The target was the toxin Doc from Actinomycetes, possibly a single domain of the protein. The site comprised several helical segments and an adjoining acidic loop, and the binder was a 117-residue nanobody.

Target sequence: MHYLTLPQLLNLAERLGAAEVRDYGLLDSALARPQSSVFGQDAYPDVWQKAAALMESLARNHALVDGNKRLSWYATWVFLHLNGHPLDADFDVDEAEAFVLDVCQGALDVPKIAAQLPRFAR

Starting nanobody: EVQLVESGGGLVQPGGSLRLSCVGSGRVIDYATMGWYRQAPGQEPEFLARIDPLGSANYADSVKGRFTISRDLAKSTVYLQMDYLKPEDTAVYYCNARLSRGGREAWGQGTQVTVSS

Predicted starting complex, target first:
Amino acid sequence: MHYLTLPQLLNLAERLGAAEVRDYGLLDSALARPQSSVFGQDAYPDVWQKAAALMESLARNHALVDGNKRLSWYATWVFLHLNGHPLDADFDVDEAEAFVLDVCQGALDVPKIAAQLPRFAR
Amino acid sequence: EVQLVESGGGLVQPGGSLRLSCVGSGRVIDYATMGWYRQAPGQEPEFLARIDPLGSANYADSVKGRFTISRDLAKSTVYLQMDYLKPEDTAVYYCNARLSRGGREAWGQGTQVTVSS
């Protein structure tokens, strides 16, 4: 399992035009979440649940001044790509926007986010 | 409905530069693979450049090294920087967005570029 580092996330945010960081600790927290354990067991046991945990945290913790929505989507697919699940370059744009907005608004919990992410994979 | 608006075209001397802009809705610029094409009168449309959602760019051999595609998400804009322009670059330039796997696309109405002495 390949996890994103803070330098990688910051580089991505810069490329997305979202480099103004309000709270670096919240970025660190989002990056750590996929690796969390509960009572010695992996809290997010598969790649889709790990990606969903990352996405939810970035979308909702407001670590950036602006561009949290953008970062949540792109960082999640960079993570999935590194773990063998590349983004389909021709995914349905309207479906992706609606999904990302639902994540940002708290309409989807981690299991529901994880169930939907494969729709956008190649 | 998705709307793409090109601007920045005009008359330029050979060897000159122009920067084309394509402004689109936030969802298109944020999510879609974006591209530039051109068409001269009586010719088939020609692919020039494409930038995927993760920022990877590809170019046609005819413009590689002279044209650069980029995306500014803060401004909801895709650019085509054109350097070392030649008379053969004279055409209407179109911005394009790929909206789904099924081949759904959006096109702008085009901007004229004329390279002439």

Residues were numbered sequentially along each chain, without an antibody numbering scheme. All structures and outcomes were computed, and none was confirmed by experiment.

In the starting model, binder Y31 in CDR1 lay against target W73, F91, V93, A96, E97 and V100, while binder D30 paired with target R70. CDR2 met target Y74, L87 and F91, and arginines in CDR3 faced target D88, D90, D92 and D94. A script chose the swaps, and each candidate was built on and compared with the best design so far, called the template.

The first candidate carried V28A and D30R in CDR1, and its predicted grip on the target was far looser than before. It could not be placed reliably. Binder V28 had made no steady contact, whereas D30 had formed a salt bridge with target R70. Setting one arginine against another was a plausible cause, although neither swap was tested alone.

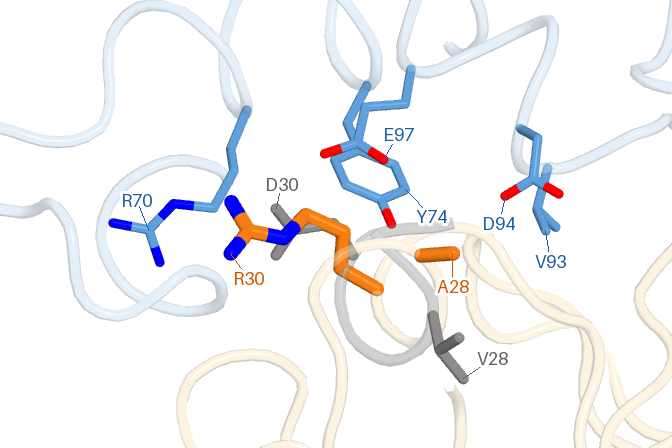
D30R and V28A near target R70, Y74 and E97, with old side chains gray, new ones orange and target residues blue. Throughout, dashed lines are the polar contacts of just the one model drawn; the text follows the consensus of the predictions, so the two can differ.

The effect of S100D with R101K, both in CDR3, on predicted binding was positive. Binder K101 kept the salt bridge to target D88 and the backbone hydrogen bond to D90, and added close contact with D90. Binder R27 gained a salt bridge to target E97, while binder R104 lost one to D92. The new D100 sat beside the like-charged target D92, so the contacts did not readily explain the gain. Both swaps entered the template.

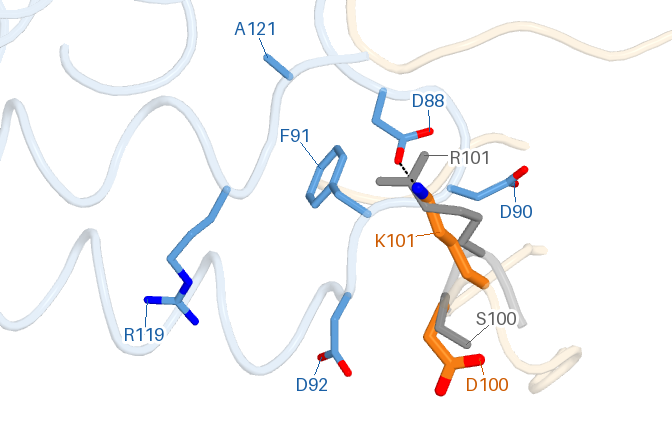
R101K and S100D beside target D88, D90 and D92.

The candidate with Y31F and T33P in CDR1 looked, in the model, like a far worse binder than the template. Binder F31 retained the tyrosine's contacts, but P33 lost the threonine's hydrogen bond to the backbone of target A89. The pose shifted, bringing binder R27 near the like-charged target R70. Proline may have distorted the loop, though the missing tyrosine hydroxyl could also have mattered.

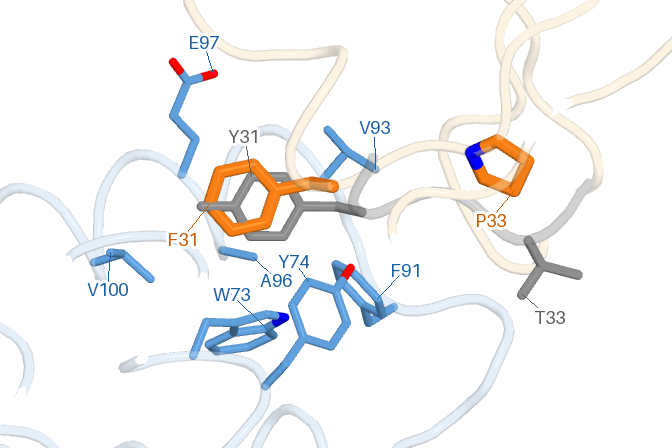
Y31F and T33P with target W73, F91, V93 and E97.

The binder with T33S and K101R was predicted to outbind the template. Binder S33 gave up the hydrogen bond to target A89 and only grazed A89 and D90. The restored R101 kept the lysine's interactions and added hydrogen bonds to the backbone of target R119 and A121. Arginine's longer reach and extra donors may have helped, but the swaps were not separated. Both were carried forward.

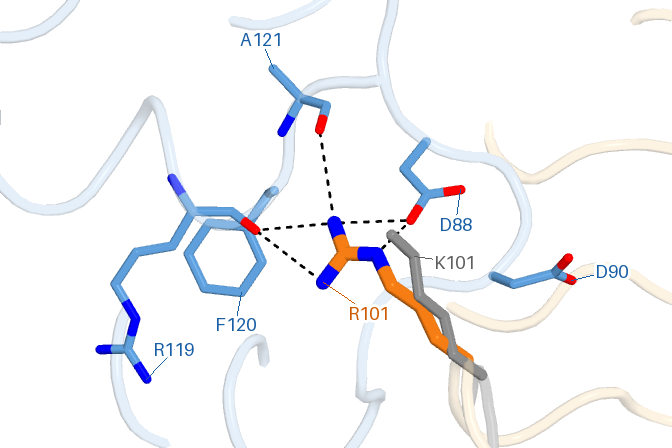
K101R among target D88, D90, R119 and A121.

With R101L alone, the nanobody was predicted to bind far less tightly, and no dependable pose emerged. Leucine could supply neither the salt bridge to target D88 nor the side-chain hydrogen bonds of arginine. Together with the tolerance for lysine, this suggested that binder position 101 needed a positive charge.

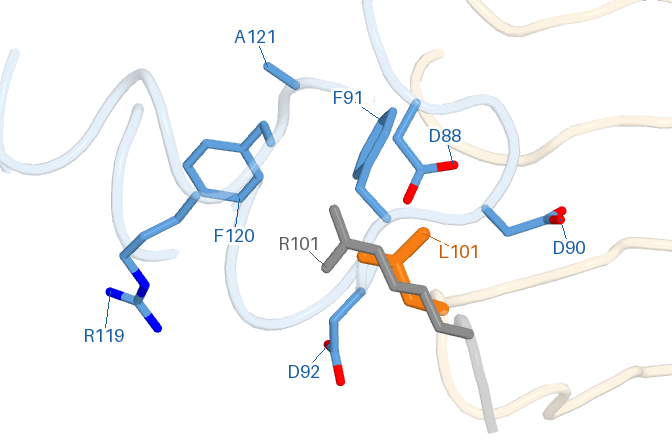
R101L laid onto the earlier design's pose, near target D88, D90 and R119.

S33M in CDR1 with P53W in CDR2 strongly destabilized the modelled complex. Binder M33 rested against target A89. Binder W53 reached target W77 and V78 but lost the proline's contacts with A89 and F91 and its backbone hydrogen bond to Y74. The salt bridge from binder D30 to target R70 also disappeared. The added bulk may have pushed neighboring residues out of place.

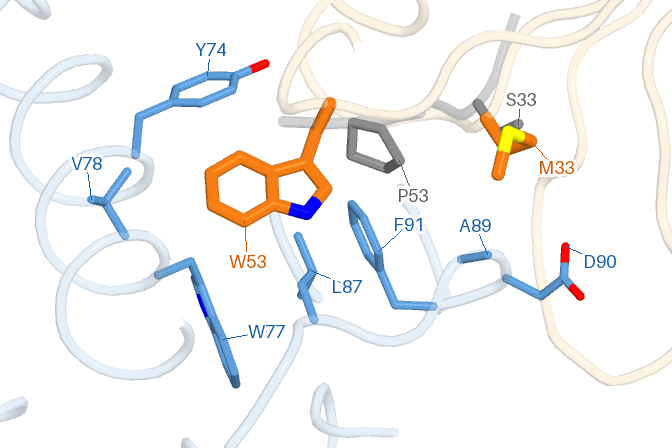
P53W and S33M with target Y74, W77, L87 and A89.

The I29F candidate's predicted grip was tighter than the template's. The CDR1 isoleucine had made no steady contact, and phenylalanine only brushed target R70 and Y74. Next to it, binder D30 traded a backbone hydrogen bond with target Y74 for one with W73, and its side chain engaged Y74. Binder P53 also lost its hydrogen bond to target Y74. The benefit was therefore probably indirect, through the shape of CDR1. F29 joined the template.

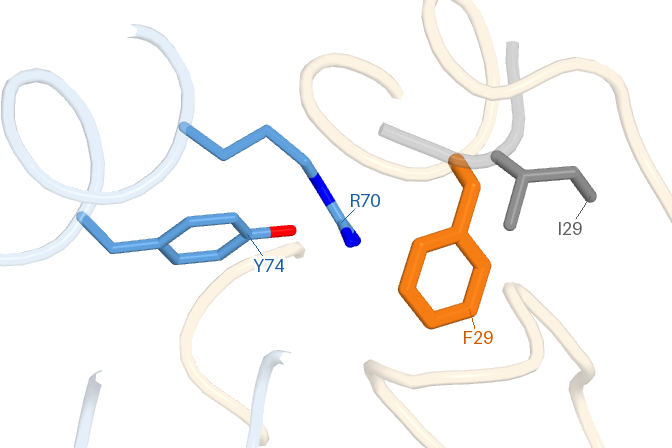
I29F beside target R70 and Y74.

The effect of D30E with Y31R on computed binding was strongly negative. Binder E30 still paired with target R70 but lost the hydrogen bond to W73. Binder R31 formed a salt bridge with target E97, yet kept only F91 from the tyrosine's nonpolar partners. Framework contacts with target R15 were also lost. A new charge pair apparently could not replace the broad packing of an aromatic ring, although E30 may have shared in the loss.

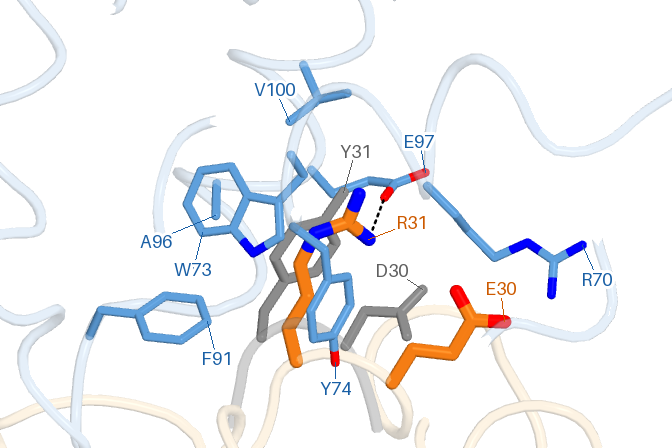
Y31R and D30E with target R70, W73, F91 and E97.

The candidate with F29V and, in CDR2, L54F looked like a much weaker binder in the prediction. Binder F54 kept the leucine's contacts with target W77 and L87 and added Y74. Binder V29 had no steady contact, and D30 reverted to its arrangement before I29F. Loss of the ring at position 29, crowding at 54, or both could have been responsible.

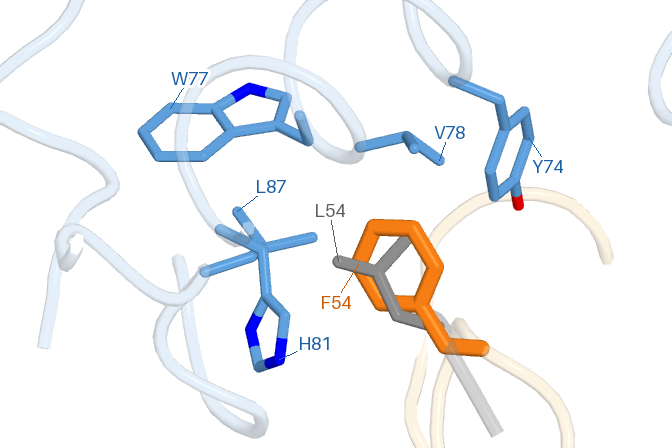
L54F near target Y74, W77 and L87.

The binder with R101L and R104E was predicted to underperform the template by a wide margin, and its position on the target was unresolved. Binder R101 had paired with target D88, and R104 with D92 and D94. Glutamate would be expected to repel those aspartates, but R101L had been highly damaging alone, so the cost of R104E remained unknown.

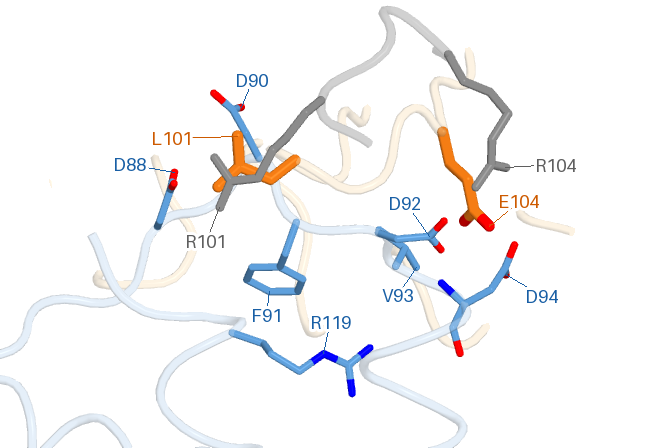
R101L and R104E laid onto the earlier design's pose, facing target D88, D92 and D94.

With R27L in CDR1 and D100N in CDR3, the nanobody was expected to bind far less tightly. Binder L27 touched target V93 and E97 but could not keep the salt bridge to E97, and binder D30 lost its hydrogen bond to target W73 and its side-chain contacts with Y74. Binder N100 stayed against target D92 without the like-charge pairing. Any relief was evidently outweighed, possibly by the lack of a polar group at position 27.

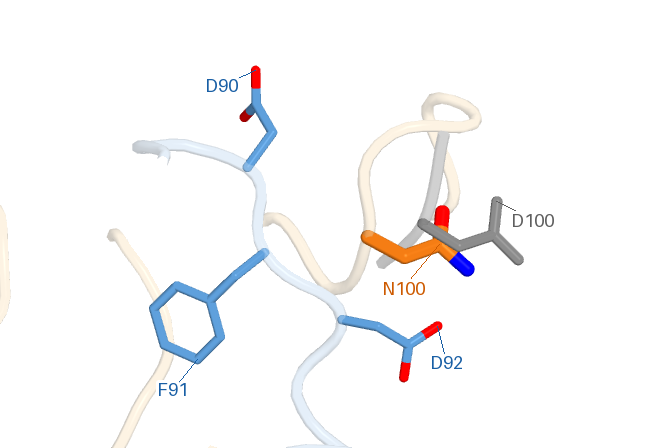
D100N beside target D90, F91 and D92.

Y31G with S33F severely destabilized the predicted complex, leaving no trustworthy pose. Glycine removed the ring that had spanned the target patch around W73, F91 and V93. Phenylalanine introduced bulk where serine had just reached target A89. Either change could have disrupted the seating of CDR1.

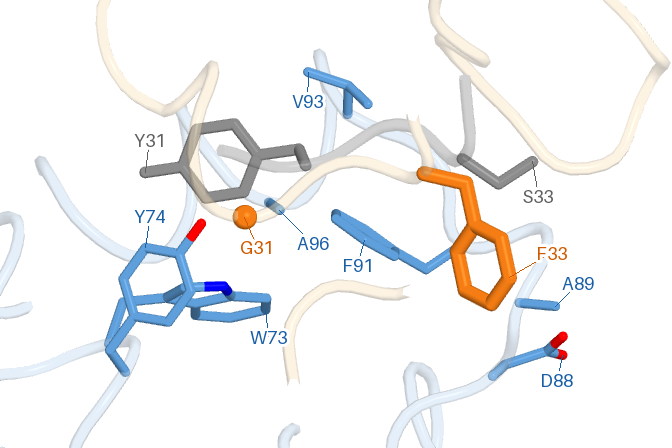
Y31G and S33F with target W73, A89, F91 and V93.

The modelled grip of the candidate with F29Y and R101Y was much looser than the template's. Binder Y29 made only faint contact with target Y74. Binder Y101 lost both the salt bridge to target D88 and the backbone hydrogen bond to D90. This fitted a need for positive charge at 101, though F29Y was not assessed separately.

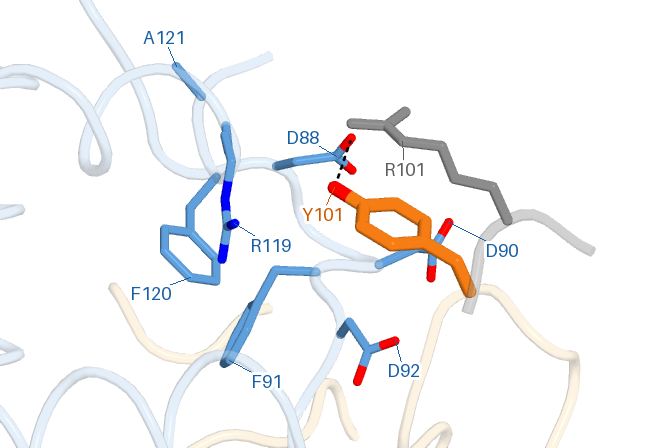
R101Y near target D88, D90 and R119.

The effect of F29E alone on predicted binding was sharply negative. Binder E29 lost the ring's light contact with target R70 and Y74 and found no steady partner, while framework L73 of the binder lost contact with target R15. These small changes did not account for so large a drop, which again suggested a role for position 29 in shaping the loop.

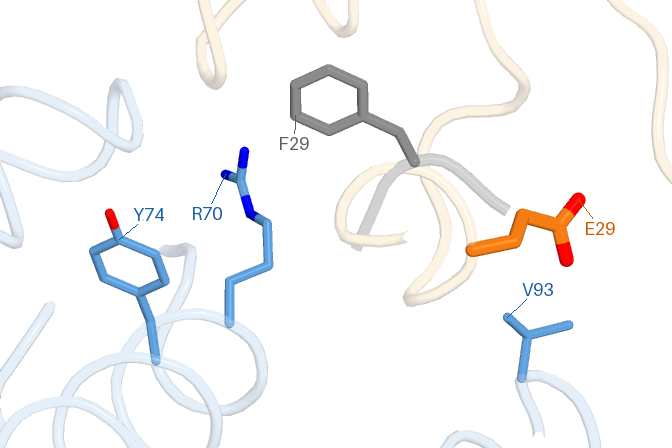
F29E with target R70, Y74 and V93.

The candidate with R27Y and L54G looked like a better binder than the template in the model. Binder Y27 exchanged the salt bridge to target E97 for contact along V93, D94 and E97 and a hydrogen bond to D94. Binder G54 left target W77 and only skimmed L87. Binder Y31 gained a hydrogen bond to target E97, and binder D52 and R101 settled against target A89 and F91, respectively. Tyrosine offered both packing and a polar group, and glycine may have allowed a closer approach, but their contributions were not separated. Both entered the template.

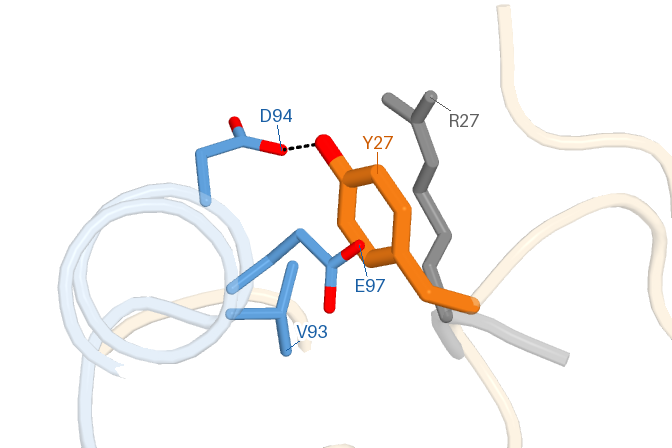
R27Y against target V93, D94 and E97.

The binder with D100I was predicted to fall far short of the template and could not be docked with confidence. The aspartate had lain against target D92 despite their shared charge. A branched, nonpolar side chain may have suited this polar location poorly or disturbed the backbone hydrogen bonds made by neighboring binder L99 and R101.

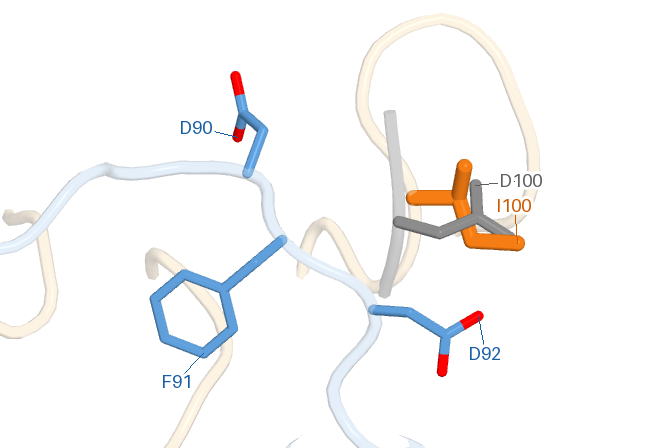
D100I laid onto the earlier design's pose, beside target D90, F91 and D92.

With F29P and Y31F, the nanobody was predicted to bind much less tightly, and the model settled on no reliable pose. Proline removed the ring at binder position 29 and would have constrained CDR1, while F31 lacked the hydroxyl for hydrogen bonding to target E97. Y31F had only ever been tested alongside a proline swap, so its own cost was undetermined.

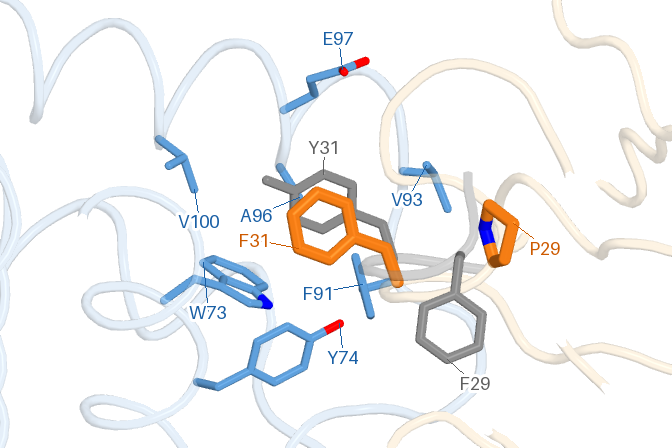
Y31F and F29P with target W73, Y74, F91 and E97.

The best design overall was the template obtained with R27Y and L54G. It differed from the start by R27Y, I29F, T33S, L54G and S100D, had a confidently modelled interface, and was predicted to bind far better than the starting nanobody.

Final nanobody: EVQLVESGGGLVQPGGSLRLSCVGSGYVFDYASMGWYRQAPGQEPEFLARIDPGGSANYADSVKGRFTISRDLAKSTVYLQMDYLKPEDTAVYYCNARLDRGGREAWGQGTQVTVSS

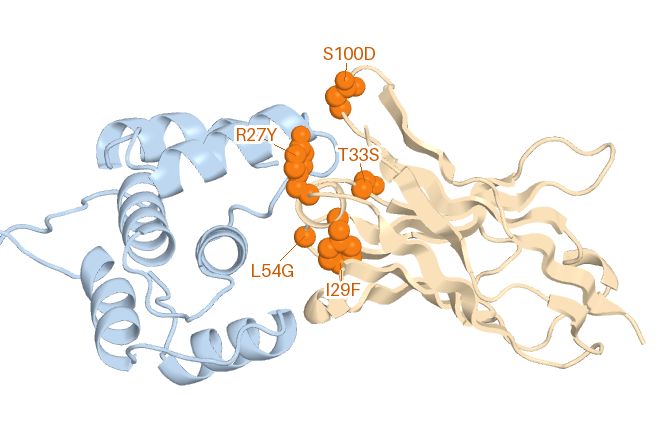
The final complex, with the target pale blue, the binder pale orange and side chains that differ from the start as orange spheres.

Overall, the predictions favored aromatic CDR1 residues on the target's helical surface and a basic CDR3 along its acidic loop. Binder position 31 was best served by tyrosine across the target W73, F91 and V93 patch, position 27 by tyrosine near target D94 and E97, and position 30 by aspartate opposite target R70. Phenylalanine was preferred at binder position 29 despite little direct contact. Position 101 needed a positive side chain for target D88, supported by binder R98 and R104 against target D90, D92 and D94, while position 100 favored aspartate over isoleucine. The best design kept binder positions 33, 53 and 54 small, although the evidence there came from paired swaps. The predictions argued against an uncharged residue at 101 or an acidic one at 29 and, less conclusively, against prolines in CDR1, loss of the ring at 31, a positive charge at 30, and bulk at 33, 53 or 54.